Interviewer: The target is a bacterial FeS-binding protein: MSNVRIHLTFPDIESRKPVIYEMGKTYNVITNIRRADMTEKTGWMDLEISGSDVDIDKAIDYLKNKKIMVSPIEGDVIE

The starting antibody Fv, with heavy (HC) and light (LC) chains each numbered sequentially, is: VH: EVQLQQSGVELVRAGSSVKMSCKASGYTFTDSDMNWVKQRPGQGLEWIGYNDPEGGDIAYNEKFKGKTTLTVDKSSSTAYMQLRSLTSEDSAVYFCARSEYDDSPPVLDYWGQGTTLTVSS VL: DIQMTQIPSSLSASLGDRVSISCRASQDIGDYLNWYQQKPDGTIKLLIYFADDLESGVPSRFSGSGSGTDYSLTISNLEQEDIATYFCQQSIAFPYTFGGGTKLEIK

The predicted pose of the binder on its target:
Amino acid sequence: MSNVRIHLTFPDIESRKPVIYEMGKTYNVITNIRRADMTEKTGWMDLEISGSDVDIDKAIDYLKNKKIMVSPIEGDVIE
Amino acid sequence: EVQLQQSGVELVRAGSSVKMSCKASGYTFTDSDMNWVKQRPGQGLEWIGYNDPEGGDIAYNEKFKGKTTLTVDKSSSTAYMQLRSLTSEDSAVYFCARSEYDDSPPVLDYWGQGTTLTVSS
Amino acid sequence: DIQMTQIPSSLSASLGDRVSISCRASQDIGDYLNWYQQKPDGTIKLLIYFADDLESGVPSRFSGSGSGTDYSLTISNLEQEDIATYFCQQSIAFPYTFGGGTKLEIK
């Protein structure tokens, strides 16, 4: 099981529908919203996704198909 | 007034490391991200990355990931950038800049004065 | 990475003139476009964010426009203090990227 952190930028209002809920319902991942700011004009979110690498990749592809810009954040895992 | 005070001029030898600082005042340090930007002489600006002092997250430009380490000290409201394995390509002015998120998209709304790094052979 | 192309690289104009600087992104950036001013002493400040929103304290002779991939900064009634280098920057994706800059000189 992996844990990744990503920065999401929402290009318009239509991309802000409940995509995190739908993604969590559709793919076998656990999500945690670390911080977010959503206004009428702009939106961004830092999201933590946990699951298998395959399920995380599918979840990220779902976000990209919704035209959400996905950028990596460094999260160190101490072994 | 928001102020970002950067450490002074650095002259260092190739192959060594340097750590520069950016001391913040006039706002709550943990409410904003601290970014770093490189400007080589006569060239444009390159974003290096940021630290989130509240959550501890770091975002790096992949180009700088093996070159730089970004840290913060919350007790002194100071951000640090360490550059390692220095070469002449690292000679530049380095800026810190905070990311403001208050009801607007993230922007670099206040900038430090810059730290000039010169790497000698 | 999203590439930002800024034109012209340098510009010479007279006091009172109106000038425009072009910034083109390699893909749609959703108005996540900022403009910065770097004075000759090296200091940098934010002018415009989200394509056309003026930062507090910035004179109204500065304005931004554009959408999608094509954006512009317009400066009306040029003043001596406007001698600077101007940079656009996209903030839709990491890494944030800047245009190559436009150096403005007053004749």

Designer: All structures here, and whether binding rises or falls, are computed predictions with no measurement behind them.

Interviewer: Take HC Y101R/D103S/S104K, in CDR-H3. HC Y101 lies against the target's W44, HC D103 is near its like-charged D37, and HC S104 grazes D37 and T42. What happens?

Designer: The variant is predicted to bind better and becomes the reference. HC R101 rests against the target's R35 despite their shared charge, while the other two make no lasting contact. The pose shifts, so that HC Y50 loses its hydrogen bond to R35 and LC Y32 bonds to D37's side chain and backbone. Less repulsion near D37 may help, but no substitution can be credited alone.

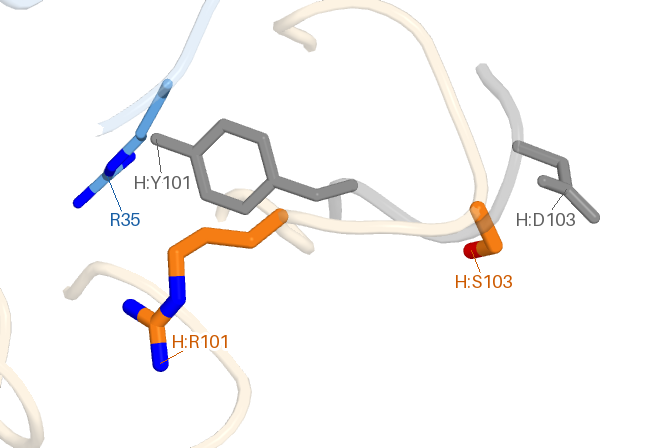
HC Y101R and D103S near R35, with old side chains gray, new ones orange and target residues blue. Dashes in these pictures mark polar contacts in a single prediction; some don't hold up in repeat predictions, and the text doesn't count them.

Interviewer: What about HC G56E with LC Y32I? The CDR-H2 glycine skims the target's E74, G75 and D76. The CDR-L1 tyrosine holds D37 and touches T39, G43 and W44.

Designer: Predicted binding is greatly reduced. The pose moves, HC E56 finds no stable partner, and LC I32 only brushes T9 and T42. Isoleucine cannot replace the hydroxyl's bonds, and glutamate probably suits that acidic loop poorly.

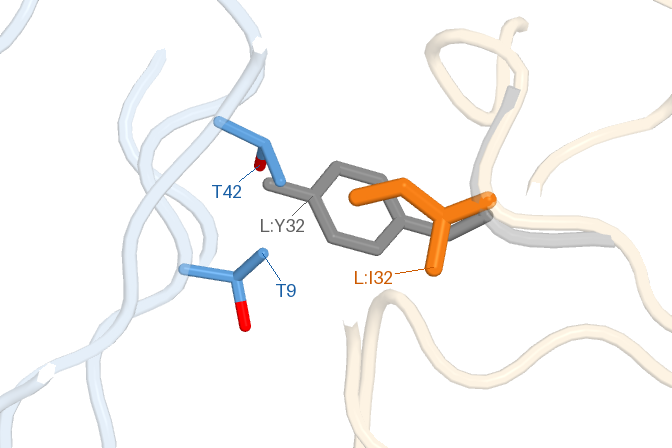
LC Y32I with target T9 and T42.

Interviewer: In CDR-L3, LC I92 contacts the target's T9, T42, G43 and W44, its backbone bonding to H7 and T9. LC F94 lies on H7 and S71, with a backbone bond to S71. How does LC I92K/F94N fare?

Designer: It is predicted to bind far worse. The antibody has no reliable placement, so there are no new contacts to read. Polar side chains plausibly fit badly where two hydrophobic ones covered the target.

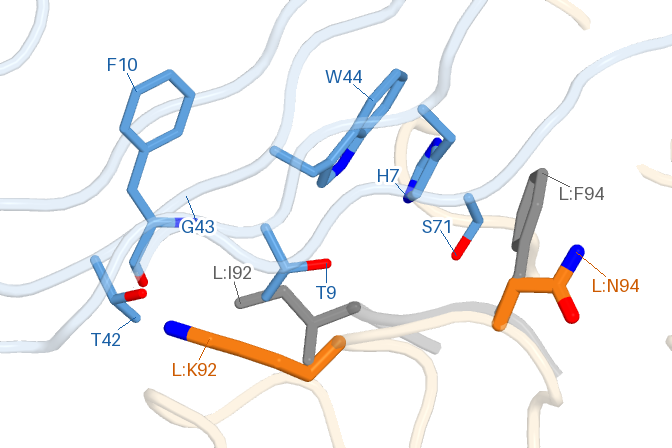
LC I92K/F94N on the reference pose, with target H7, T9, W44 and S71.

Interviewer: And HC D52F/G56A with LC G30R? HC D52 forms a salt bridge with the target's R35, HC G56 skims the E74 loop, and LC G30 grazes T39 and T42.

Designer: This one is predicted to bind worse. HC F52 meets R35, HC A56 meets D76, and LC R30 pairs with D12. But the pose shifts and LC Y32 lets go of D37, which may outweigh those gains.

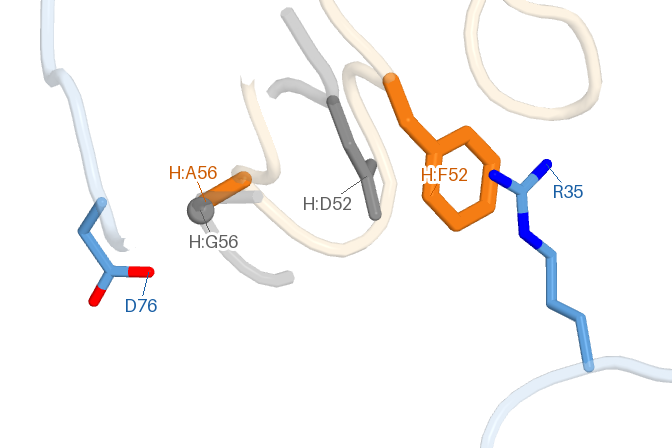
HC D52F/G56A with target R35 and D76.

Interviewer: Consider HC D57E with LC Y32M/F94Y. HC D57 bridges the target's R5 and R34 and touches I73, though acidic D46 is close. LC Y32 holds D37, and LC F94 covers H7 and S71.

Designer: Predicted binding is sharply reduced, and no trustworthy pose emerges. Methionine lacks the hydroxyl, and the longer glutamate may misplace its charge, but the three effects cannot be separated.

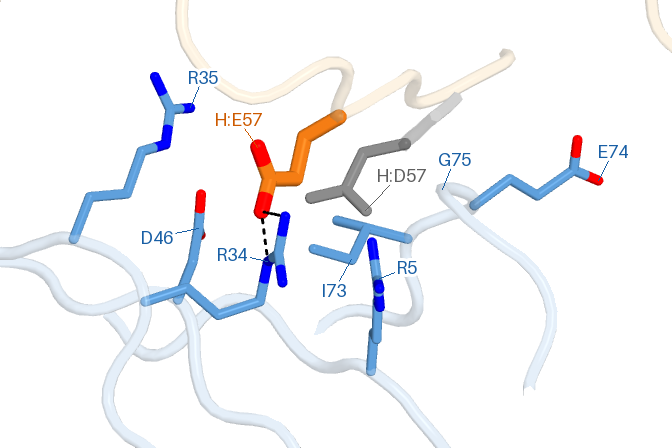
HC D57E among target R5, R34, D46 and I73.

Interviewer: Neither HC E100 in CDR-H3 nor LC S91 in CDR-L3 keeps any contact with the target. What does HC E100P with LC S91P do?

Designer: Predicted binding is improved, and both prolines join the reference. They make no lasting contact either, but HC Y50 regains its bond to R35 and HC K104 reaches D37, while HC R101 eases off R35. Proline restricts the backbone, so it may steady these loops.

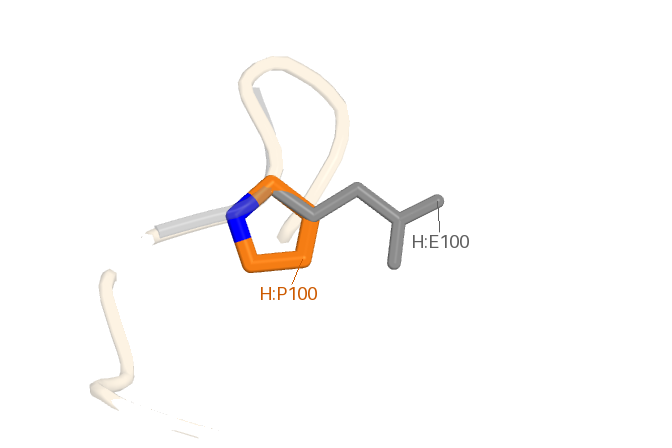
HC E100P, with no target residue close enough to draw.

Interviewer: Then HC D57N/R101S with LC I29V? HC D57 pairs with the target's R5 and R34, HC R101 is near R35, and LC I29 grazes T42.

Designer: The variant is predicted to bind much worse. HC N57 hydrogen-bonds to R5 and still touches I73, but a neutral amide cannot form the two salt bridges, a likely cost. HC S101 hardly reaches R35, and LC V29 still just grazes T42.

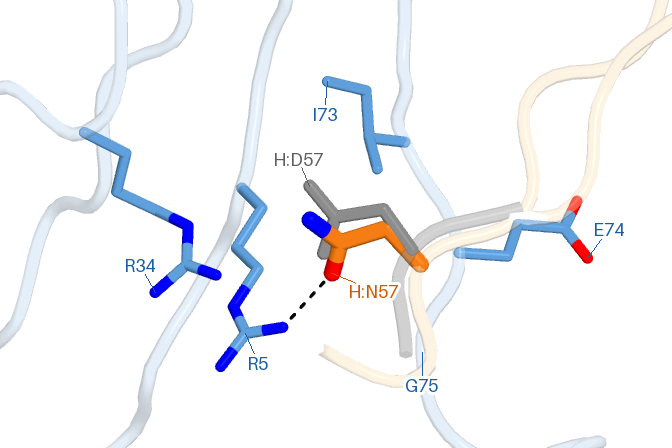
HC D57N with target R5, R34 and I73.

Interviewer: How about HC G56Y with LC I92T? The glycine now shares a backbone hydrogen bond with the target's D76, and the isoleucine lies against T9, G43 and W44.

Designer: Predicted binding is heavily reduced. HC Y56 loses the D76 bond. LC T92 keeps the backbone bonds to H7 and T9 but none of the packing, suggesting that this spot needs a larger hydrophobic side chain.

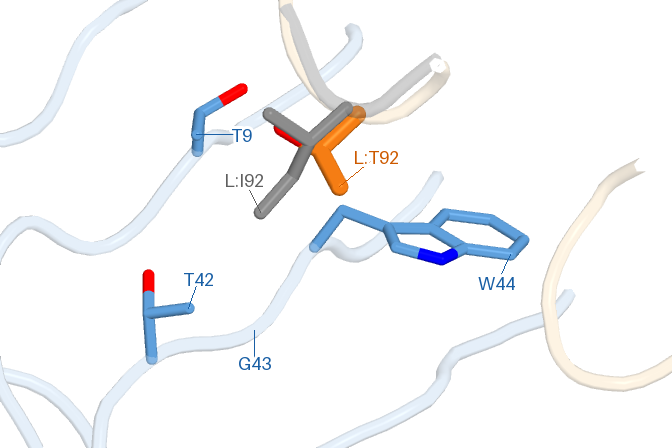
LC I92T with target T9, T42, G43 and W44.

Interviewer: HC D33, in CDR-H1, forms a salt bridge with the target's R35, and HC P106 rests on W44. What comes of HC D33T/P106R?

Designer: It is predicted to bind far worse, without a dependable pose. Threonine drops the charge that matches R35, and arginine replaces a compact ring with a long, charged chain. Either could be responsible.

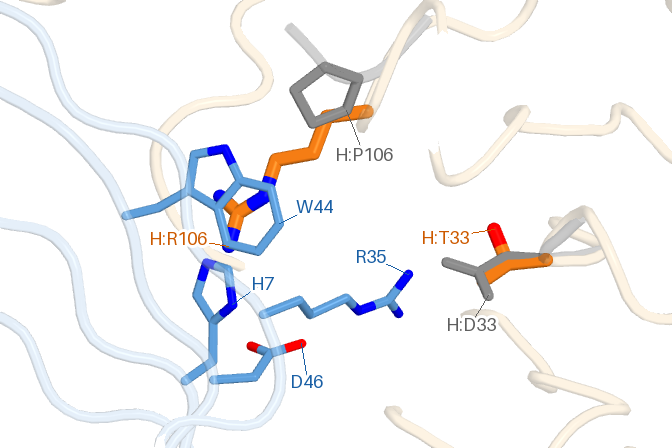
HC D33T/P106R on the reference pose, with target H7, R35, W44 and D46.

Interviewer: What of HC D33Q/D57G with LC Y32T? The aspartates pair with the target's R35, R5 and R34, and the tyrosine holds D37 while touching T39, T42, G43 and W44.

Designer: Predicted binding is reduced. HC Q33 and HC G57 make only glancing contacts, and LC T32 none that last. HC I58 and HC T71 pick up the target's V77. The lost polar bonds probably account for the decline, though the contacts don't explain why it isn't steeper.

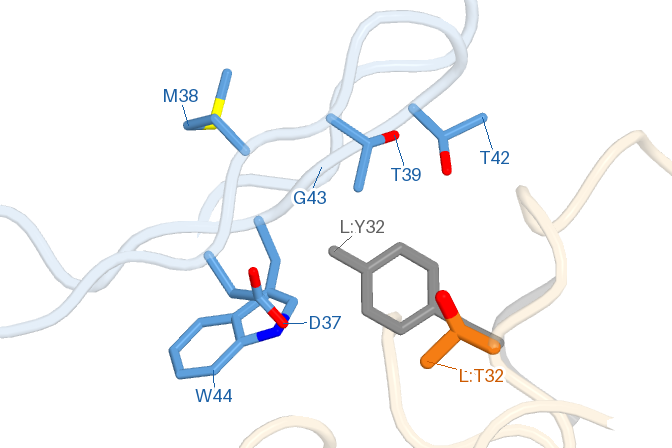
LC Y32T with target D37, T39, T42 and W44.

Interviewer: In CDR-L1, LC D28 has a salt bridge to the target's K41, and LC I29 grazes T42. What does LC D28L/I29L give?

Designer: Predicted binding is essentially unchanged, so the reference stays. The leucines only brush P11 and T42. LC D31 takes over the bridge to K41, which may make up for the missing aspartate.

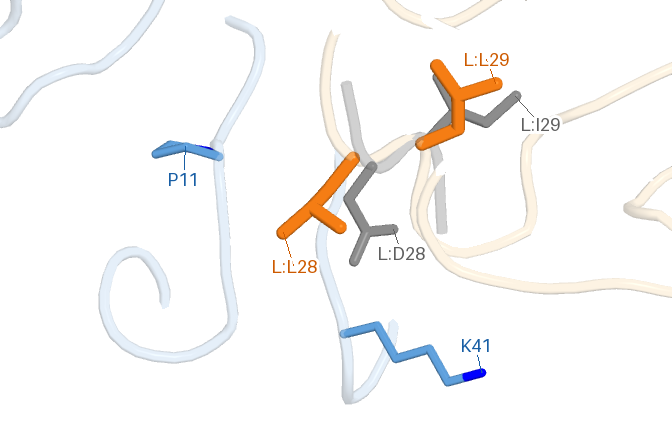
LC D28L/I29L with target P11 and K41.

Interviewer: And HC P105N, where the proline just skims the target's D37?

Designer: The variant is predicted to bind about as well as the reference and is not kept. The asparagine has no regular partner, and HC R101 settles against R35. This position seems to contribute little.

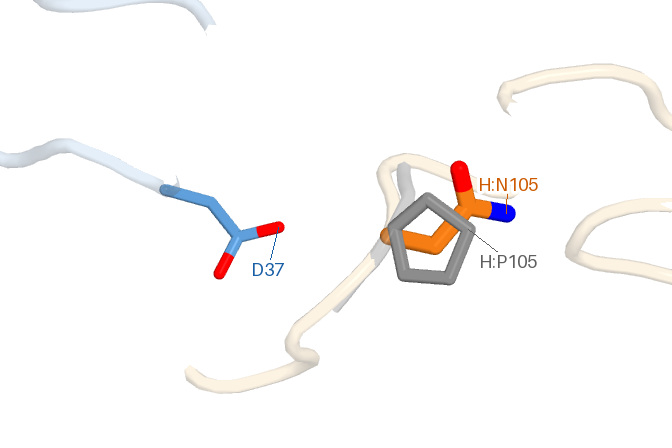
HC P105N near target D37.

Interviewer: HC D52, in CDR-H2, now only brushes the target's R35. What happens with HC D52Y?

Designer: It is predicted to bind better and becomes the reference. The tyrosine merely grazes R34, while HC R101 lies against R35 and nears R34. The aspartate had already lost its salt bridge, so replacing it probably costs little. The contacts don't clearly explain the gain.

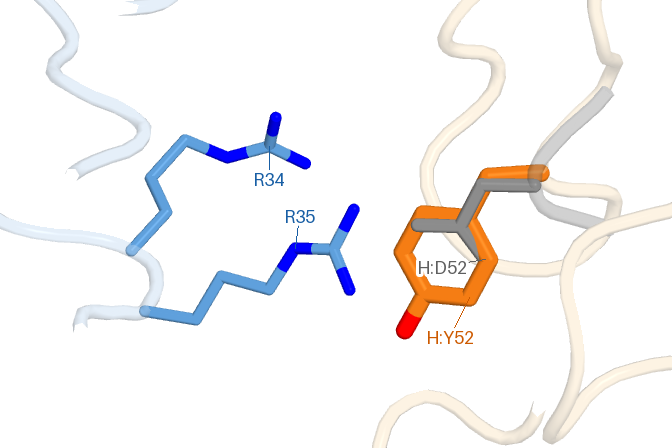
HC D52Y with target R34 and R35.

Interviewer: How does HC G56V with LC I29V/I92V compare? HC G56 skims the target's R5 and E74 loop, LC I29 grazes T42, and LC I92 contacts T9, T42, G43 and W44.

Designer: Predicted binding is greatly reduced. The pose shifts, HC V56 makes a backbone bond with D76, and LC V29 loses touch. LC V92 keeps only T9, giving up even the backbone bond to H7. Like threonine, valine may be too short there, although both came with a substitution at HC G56.

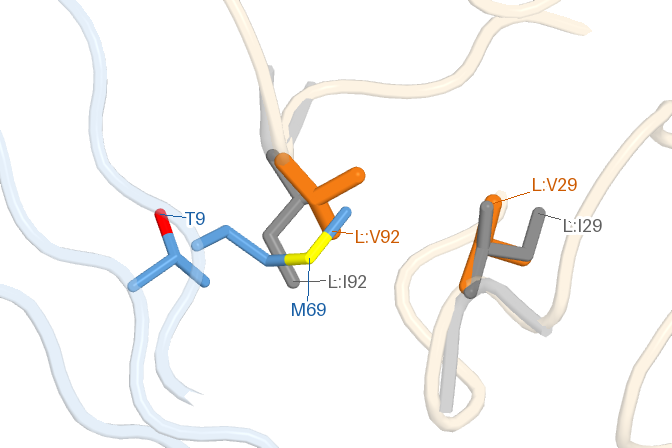
LC I29V/I92V with target T9 and M69.

Interviewer: Take HC Y50L/R101L with LC F94Y. HC Y50 hydrogen-bonds to the target's R35, HC R101 lies against R35 and pairs with D46, and LC F94 covers H7, S71 and I73.

Designer: That combination is predicted to bind worse. Both leucines scarcely reach R35, and LC Y94 keeps H7 and S71, adding a backbone bond to S71 but losing I73. The missing hydrogen bond and salt bridge are plausible causes.

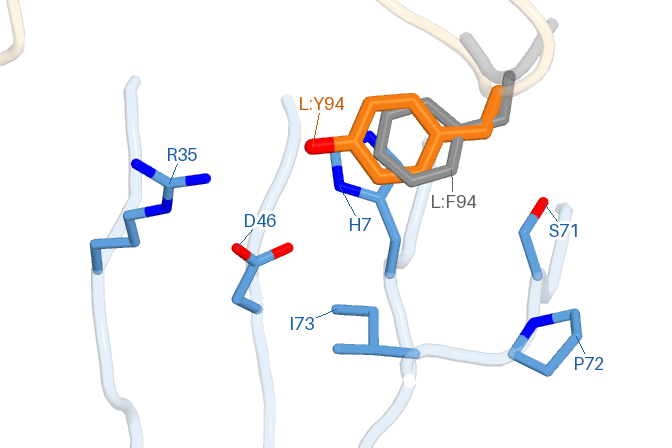
LC F94Y with target H7, S71 and I73.

Interviewer: What about LC Y32F alone? The tyrosine bonds to the side chain and backbone of the target's D37, and touches T39, T42 and W44.

Designer: Predicted binding is sharply reduced. The pose shifts and the phenylalanine ends up against T9, while HC G55 loses its backbone bond to R5. Only the hydroxyl is removed, so its bonds to D37 very likely help hold this arrangement.

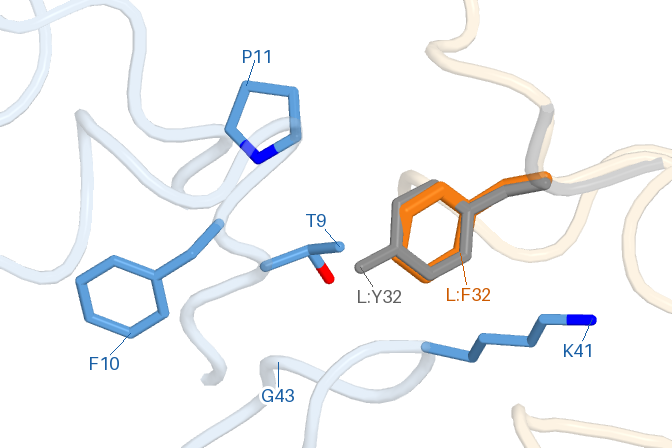
LC Y32F with target T9, F10, P11, K41 and G43.

Interviewer: And HC Y50L with LC Y32W, replacing the tyrosines that bond to the target's R35 and D37?

Designer: The variant is predicted to bind much worse. In a shifted pose, HC L50 has no lasting contact, and LC W32 lies on T9, T42 and G43 without bonding to D37. A larger ring apparently cannot stand in for the hydroxyl, though the leucine may share the blame.

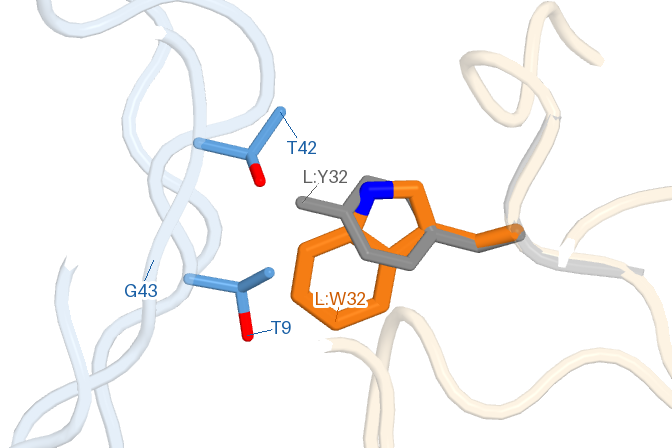
LC Y32W with target T9, T42 and G43.

Interviewer: Which design comes out best overall?

Designer: The one carrying HC D52Y/E100P/Y101R/D103S/S104K and LC S91P. It has a confidently modelled interface and is predicted to bind far better than the start: VH: EVQLQQSGVELVRAGSSVKMSCKASGYTFTDSDMNWVKQRPGQGLEWIGYNYPEGGDIAYNEKFKGKTTLTVDKSSSTAYMQLRSLTSEDSAVYFCARSPRDSKPPVLDYWGQGTTLTVSS VL: DIQMTQIPSSLSASLGDRVSISCRASQDIGDYLNWYQQKPDGTIKLLIYFADDLESGVPSRFSGSGSGTDYSLTISNLEQEDIATYFCQQPIAFPYTFGGGTKLEIK

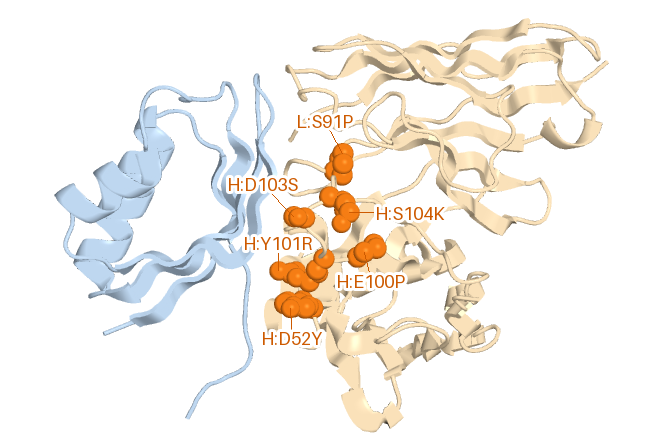
The final complex, with target pale blue, binder pale orange and substituted side chains as orange spheres.

Interviewer: What does this target want from a binder?

Designer: The predictions favor tyrosine at LC 32, its hydroxyl bonded to the target's D37. They favor aspartates at HC 33 and HC 57 facing R35, R5 and R34, with HC Y50 also bonding to R35 and HC R101 reaching D46. Hydrophobic cover comes from LC I92 over T9 and W44, HC P106 on W44, and LC F94 over H7, S71 and I73. HC I58, HC Y60 and HC K65 hold E74.

Tyrosine is favored over aspartate at HC 52, as is the proline pair at HC 100 and LC 91, while LC 28 and HC 105 appear tolerant. The predictions argue against removing the LC Y32 hydroxyl and, less firmly because those substitutions came in groups, against neutralizing HC D33 or HC D57, making LC I92 shorter or polar, or enlarging HC G56.